Editing a nanobody against EndoA

The surface covered by this nanobody lay across several strands of EndoA, an endoribonuclease from Bacillus subtilis, and extended onto nearby loops and a stretch of helix. It combined a hydrophobic patch with a scattering of charged side chains. Every structure and every verdict on binding here came from computation, not experiment.

The target sequence: MIVKRGDVYFADLSPVVGSEQGGVRPVLVIQNDIGNRFSPTAIVAAITAQIQKAKLPTHVEIDAKRYGFERDSVILLEQIRTIDKQRLTDKITHLDDEMMDKVDEALQISLALIDF

The starting nanobody: EVQLLESGGGEVQPGGSLRLSCAASGFTVSSYPMSWYRQAPGKQREWVSTIFVPGVIDYAESVKGRFTISRDNAKNTLYLQMSSLRAEDTAVYYCATFEPLYRDGRWKIEKYWGQGTLVTVKP

Predicted starting complex, target first:
């Protein structure tokens, strides 16, 4: 299985503890494509349909109509995880460069690589 | 009711070309991912190509450069233009779509399939 950075797949993220995002859900592949080609693992960010009032600078919105989702969703760049590629099932979509620029900024904030 | 109807299959010589069509009803082809799959006798169904809602296209390595997926939103139809056909391309070709749903706090995928159209590449 070859995945690309910017792909959105379904994955089972269970088990989890506490406030970790778990269960079967869409995930965004954020690992570089050299790693994606040669590693048995991928680095992903969880996606949720549960949009809360409080928004973080690590959240990136997904427009449902633009990407074929039933509901508007949010990528949680504070909920990143290394998973085995065997957890990935169906590819749902791929985010364009404009969306990945927003993801890149949110990821840099999440990991303290830029000041916010 | 979601319905998918493939057509355009038939017999072709090696190196030849065919265009498959998939007429969709009950939904708009531009609103959901649209895929082609194929199944050779005695083998598992394999993925061929997908066009995703924003227009991103993926191909299986075995068909890349030879097959072209497209959709015509006015006719609500998905196409697969096949060229440089080989004996290993002989299969029943299926049109498919899927819908990622969020219901009752859970994500799921509903998948829909056509009946298939037979492509035979003669030896």
């Amino acid at each position: 299985m070859i995945v690309k950075r910017g792909d959105v797949y379904f994955a089972d993220l269970s088990p989890v503890v506490g406030s970790e995002q778990g269960g079967v859900r869409p995930v965004l592949v954020i690992q570089n494509d050299i790693g994606n080609r040669f590693s048995p693992t991928a680095i992903v960010a969880a996606i949720t349909a549960q949009i809360q009032k409080a928004k973080l600078p690590t959240h990136v919105e997904i427009d449902a109509k633009r990407y074929g989702f039933e509901r508007d969703s949010v990528i949680l760049l504070e909920q990143i995880r290394t998973i085995d590629k065997q957890r990935l099932t169906d590819k749902i979509t791929h985010l364009d460069d404009e969306m990945m620029d927003k993801v890149d900024e949110a990821l840099q904030i999440s990991l303290a690589l830029i000041d916010f | 009711e979601v319905q998918l109807l493939e057509s355009g299959g038939g017999e072709v010589q090696p190196g030849g070309s065919l265009r498959l069509s998939c007429a969709a009803s009950g939904f708009t082809v531009s609103s959901y991912p649209m895929s082609w799959y194929r199944q050779a006798p005695g083998k598992q169904r394999e993925w061929v190509s997908t066009i995703f809602v924003p227009g991103v296209i993926d191909y299986a390595e075995s068909v890349k450069g030879r097959f072209t997926i497209s959709r015509d939103n006015a006719k609500n139809t998905l196409y697969l233009q096949m060229s440089s056909l080989r004996a290993e391309d002989t299969a029943v070709y299926y049109c498919a779509t899927f819908e990622p749903l969020y219901r009752d706090g859970r994500w799921k995928i509903e998948k829909y399939w056509g009946q298939g159209t037979l492509v035979t590449v003669k030896p």

Positions were numbered sequentially along each chain, not by an antibody scheme. At the outset, the binder's CDR2 rested against target Y67, G68 and K91 through H94. Its CDR3 covered the hydrophobic patch of target F10, P26, F69 and I92, while binder R103 and K111 formed salt bridges with target E70 and D90. Each design was built on and compared with the best so far, called the reference.

The first design carried V56Y/W107V. Binder V56 had touched target H94, and W107 had spread across target F10, V24, R25, P26, A49 and F69. It underperformed the start in silico. The tyrosine still met H94, but the valine reached only F10 and V24, and binder Y102 shifted onto the vacated surface. Losing the aromatic ring probably left the patch poorly covered.

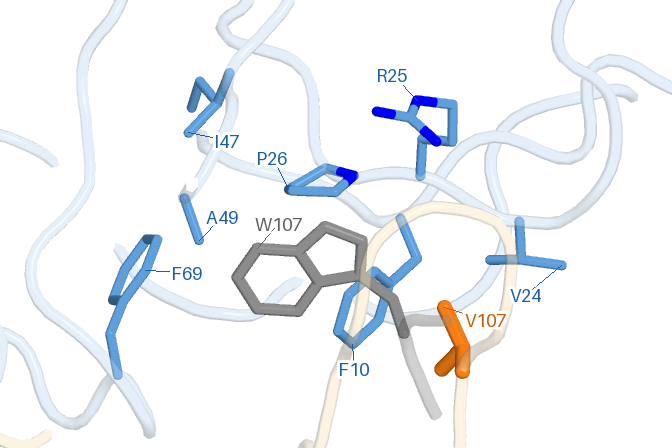
Binder W107V beside target F10, V24 and P26, with the old side chain gray, the new orange and target residues blue. The close-ups each come from a single predicted structure, whose polar contacts are dashed; some don't hold up in repeat predictions, and the text doesn't count them.

Next came D58E/P100L. Binder D58 had formed a salt bridge with target K91, and P100 had rested on target F10 and I92. This pair outperformed the start in silico and became the reference. The glutamate kept the bridge, though near the like charge of target D7. The leucine added target P26 and F69, plus a backbone hydrogen bond with E70. Leucine has the backbone NH that proline lacks, and it plausibly filled the patch better too.

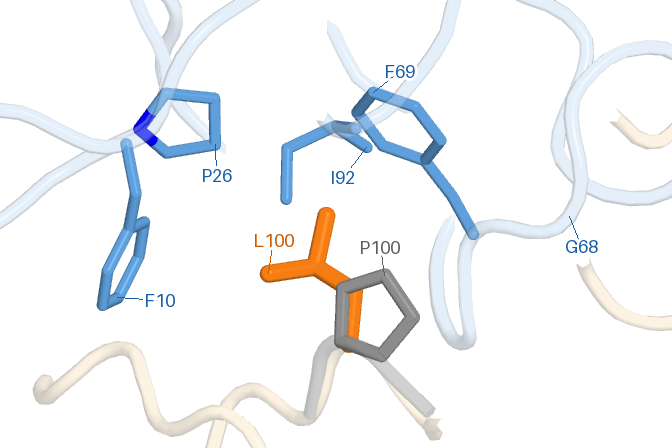
Binder P100L among target F10, P26, F69 and I92.

In F52Y/P54N/E58D, the old residues had touched target K91 through T93, Y67, and K91, respectively. The design ran about level with the reference in silico and was set aside. Binder Y52 kept the same partners, D58 retained the salt bridge, and N54 gained target R66 and a hydrogen bond to the H94 backbone. Binder V56 lost target H94, so gains and losses may have cancelled.

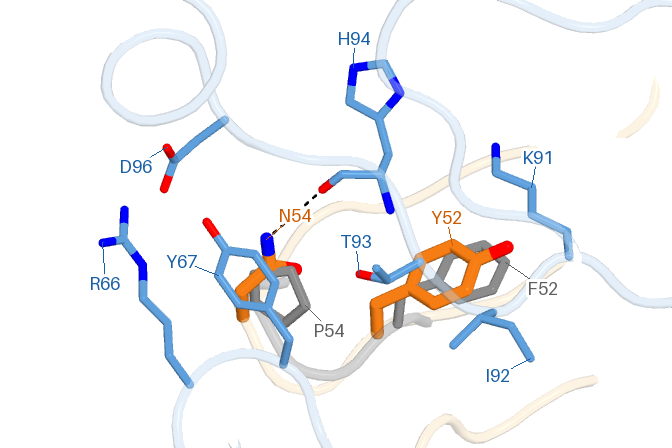
Binder P54N/F52Y near target R66, Y67, I92 and H94.

F52Q/L101K replaced a ring lying on target K91, I92 and T93, and a leucine touching target E70. In silico it underperformed by a wide margin. The complex could not be modelled reliably, leaving no new contacts to interpret. Removing the ring may have cost CDR2 an anchor, but either edit could have been responsible.

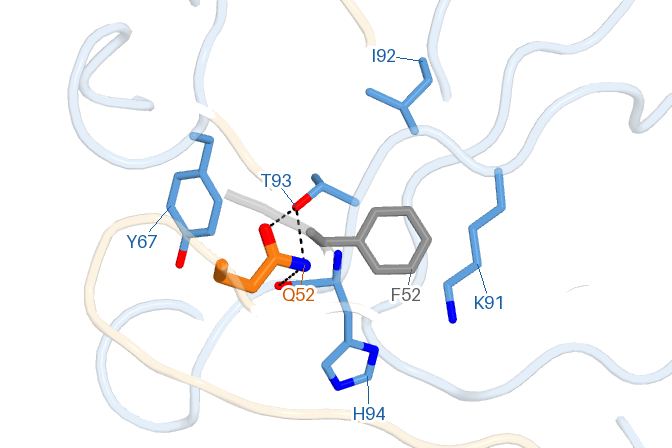
Binder F52Q with target K91, I92 and T93.

Then came P54N/V56I/W107F. Binder P54 had touched target Y67, V56 had met target H94, and W107 had covered the patch around target F10. The trio slightly outperformed the reference in silico and was carried forward. The asparagine hydrogen-bonded to the backbones of target R66 and H94, and the isoleucine stayed on H94. The phenylalanine held most of the patch but gave up target V24 and F69. The new hydrogen bonds may have supplied the small gain.

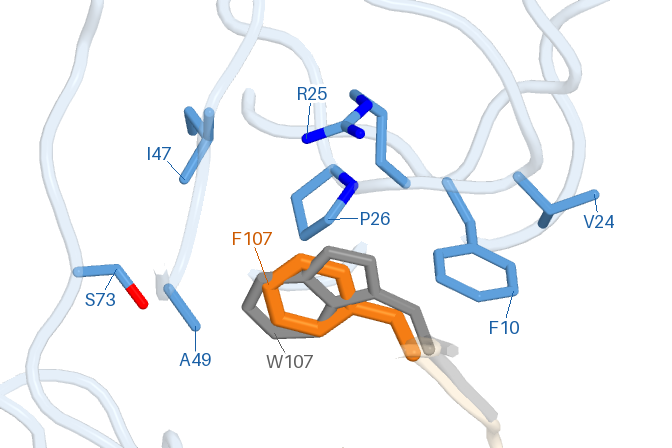
Binder W107F against target F10, R25, P26 and A49.

V53A/F98L/K108I followed. Binder V53 had leaned on target R66, Y67 and G68, and F98 on target I92, while K108 had only grazed target F10. The result outperformed the reference in silico and replaced it. The alanine kept only Y67, the other new side chains hardly met the target, and binder N54 gained packing against target R66. Perhaps alanine let the loop settle against the helix, though the contacts explained little.

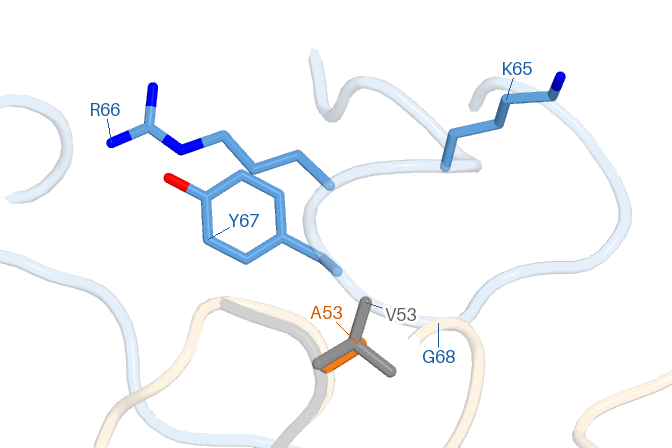
Binder V53A beside target R66, Y67 and G68.

A53V/L100F changed the alanine on target Y67 and the leucine on target F10, P26, F69 and I92. This design underperformed in silico. The valine added target G68, but binder N54 lost its packing on target R66. The phenylalanine kept the leucine's hydrophobic partners without the backbone bond to target E70. Extra bulk may have nudged both loops out of place.

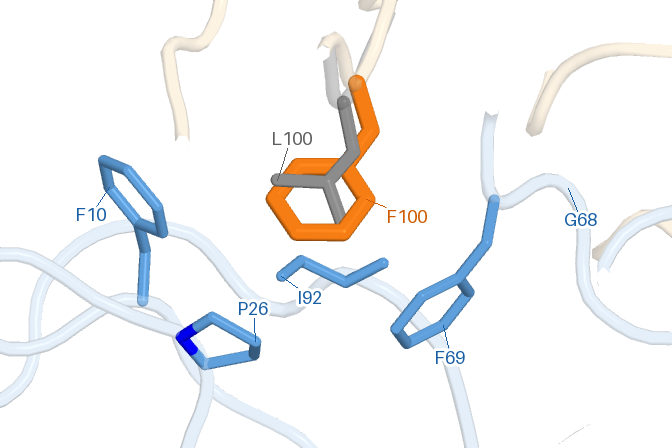
Binder L100F among target F10, P26, F69 and I92.

The next design was N54P/F107W/I108K. Binder N54 had bonded to the backbones of target R66 and H94, F107 had covered the patch, and I108 had brushed target F10. It underperformed heavily in silico. The proline lay against target H94 and D96 with neither hydrogen bond, while the tryptophan added target F69 and the lysine stayed peripheral. Binder F52 lost target I92, A53 lost target Y67, and CDR1 picked up target K65 and G68. That pattern suggested a displaced CDR2.

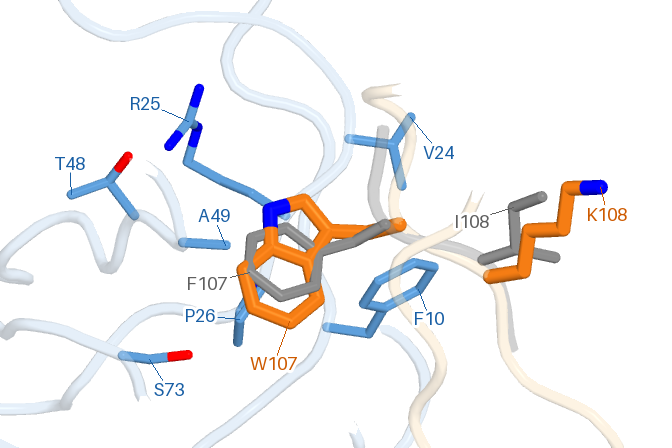
Binder F107W/I108K near target F10, R25, P26 and A49.

Y32W was a single edit in CDR1, where the tyrosine had just skimmed target G68. By a slight margin it outperformed the reference in silico, and it was kept. The tryptophan made no lasting contact with the target, so the interface offered no explanation.

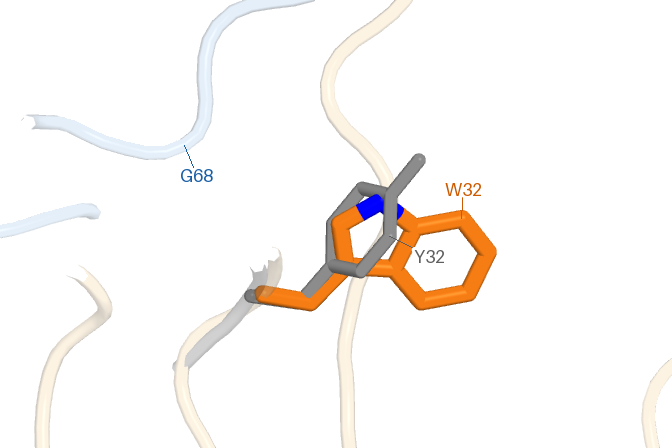
Binder Y32W shown with target G68.

L100F/F107W/I108R altered both binder residues on the hydrophobic patch, along with the isoleucine grazing target F10. The combination underperformed in silico. Binder W107 traded target T48 for F69, and R108 remained marginal. Binder F100 again lacked the backbone bond to target E70, suggesting that a ring there held the main chain away from its partner.

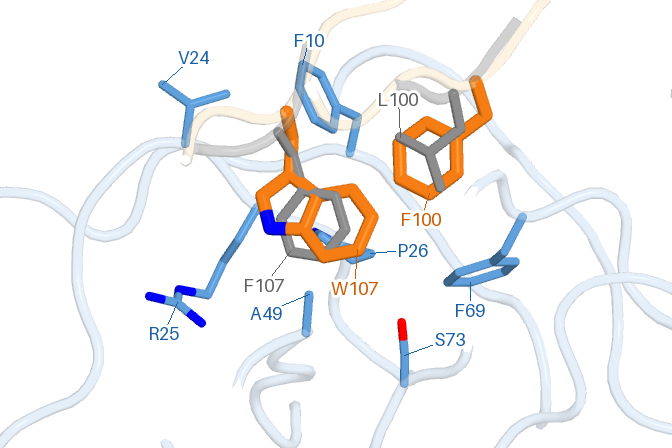
Binder F107W/L100F with target F10, P26, A49 and F69.

In A53V/F107W, the alanine had touched target Y67, and the phenylalanine target F10, R25, P26, T48 and A49. In silico, the pair underperformed the reference. The valine added target G68, and the tryptophan exchanged target T48 for F69. Binder L100 lost target P26 and its bond to E70, so the larger residues may have disturbed a neighbour.

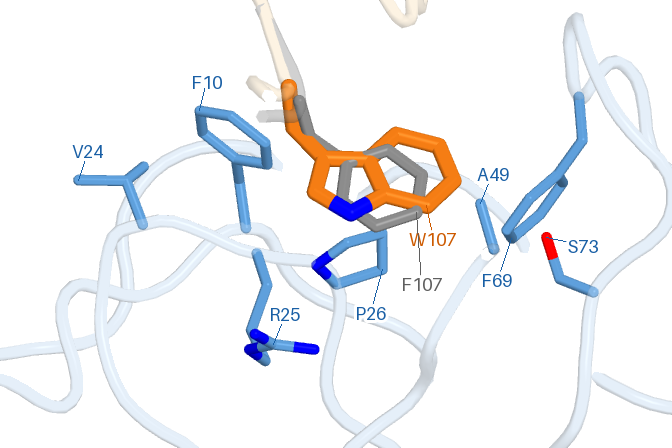
Binder F107W beside target F10, P26 and F69.

N54E/I56L/L100W replaced the asparagine bonded to target R66 and H94, the isoleucine by then touching target H94 and D96, and the leucine on the patch. It underperformed severely in silico. Binder E54 swapped its backbone partners for a hydrogen bond to target T93, and L56 scarcely reached target H94. Binder W100 retained only target F10 and I92. Losing backbone bonds in both loops was a likely cause, though no edit could be singled out.

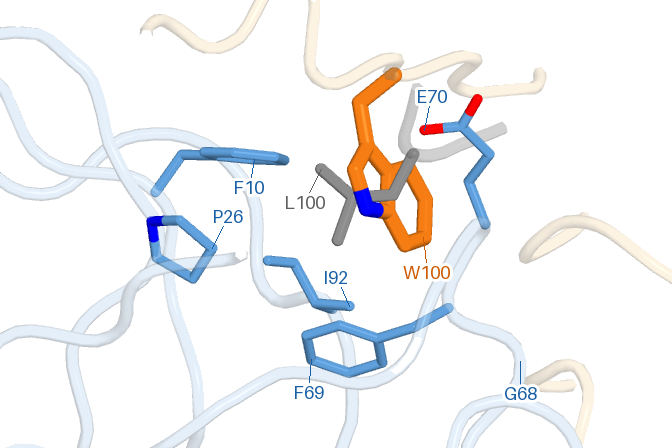
Binder L100W near target F10, F69, E70 and I92.

A53V/N54P changed neighbours that had both touched target Y67, with the asparagine also bonding to target R66 and H94. The design underperformed the reference in silico. The valine added target G68, the proline kept only Y67, and binder I56 lost target D96. Proline cannot donate a hydrogen bond, which probably contributed.

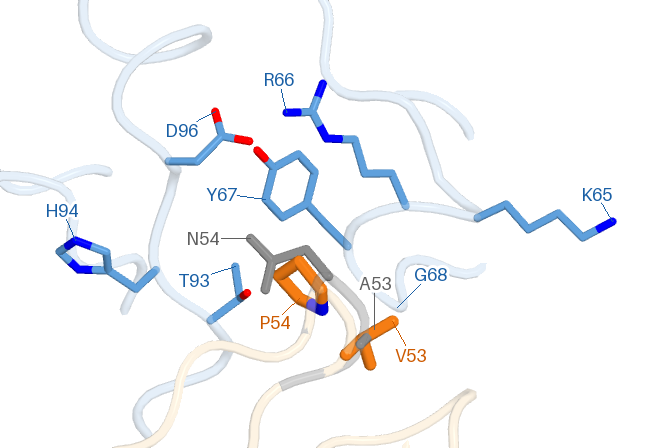
Binder N54P/A53V beside target R66, Y67, G68 and H94.

F107W was then made alone, at the ring lying on target F10, R25, P26, T48 and A49. It roughly matched the reference in silico and was not adopted. The tryptophan gained target F69 and lost T48, and binder L101 picked up target E70. Either ring apparently suited this site, which pointed to the accompanying edits in earlier setbacks involving F107W.

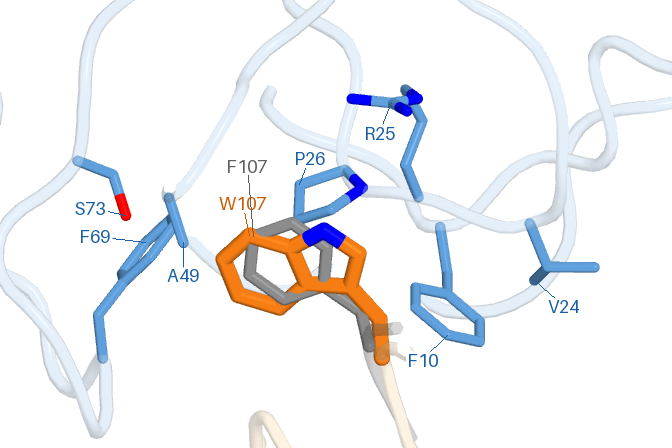
Binder F107W against target R25, P26, A49 and F69.

In W32F/A53V/F107W, binder W32 had had no stable partner, A53 had touched target Y67, and F107 had covered the patch. This set underperformed in silico. Binder F32 likewise found no partner, and W107 added target F69. Binder V53 spread over target R66 through G68, while N54 lost its packing on R66. With F107W about neutral alone, crowding by valine seemed plausible, although W32F could have contributed.

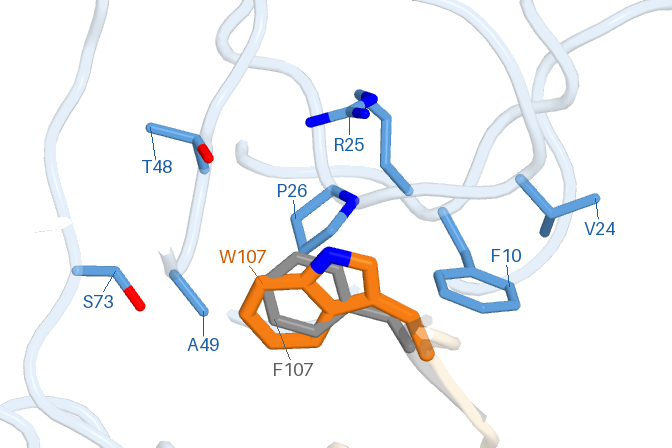
Binder F107W with target F10, P26, T48 and A49.

The best design overall was therefore the one that introduced Y32W. It carried Y32W/V53A/P54N/V56I/D58E/F98L/P100L/W107F/K108I, far outperformed the start in silico, and had a confidently predicted interface.

Its sequence: EVQLLESGGGEVQPGGSLRLSCAASGFTVSSWPMSWYRQAPGKQREWVSTIFANGIIEYAESVKGRFTISRDNAKNTLYLQMSSLRAEDTAVYYCATLELLYRDGRFIIEKYWGQGTLVTVKP

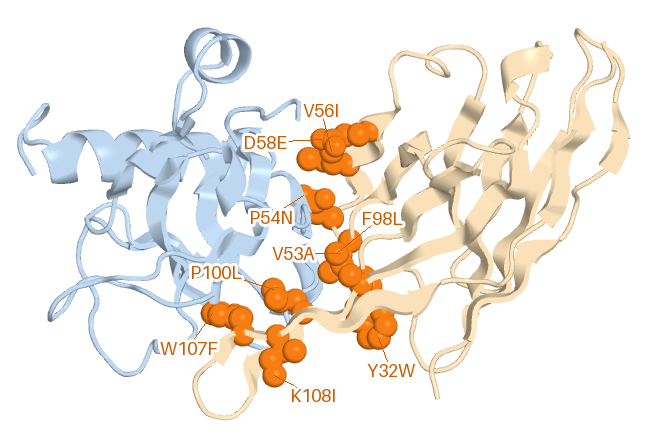
The final complex, with the target pale blue, the binder pale orange and side chains differing from the start as orange spheres.

What did this surface want from a binder? In CDR3, the predictions favored leucine at binder 100, covering the hydrophobic patch while bonding to the backbone of target E70, and either phenylalanine or tryptophan at binder 107. Around them, binder Y102 and I109 supplied packing, and R103 and K111 paired with target E70 and D90.

In CDR2, they favored an aromatic ring at binder 52, a small alanine at 53, and an asparagine at 54 linking the backbones of target R66 and H94. Isoleucine at binder 56 and an acidic residue at 58, facing target K91, completed the loop.

The predictions went against designs with a ring at binder 100, valine at 107, glutamine at 52, valine at 53, or proline or glutamate at 54. Those warnings came from combined edits and remained inferences, but they suggested that extra bulk was a poor trade when it cost a backbone hydrogen bond.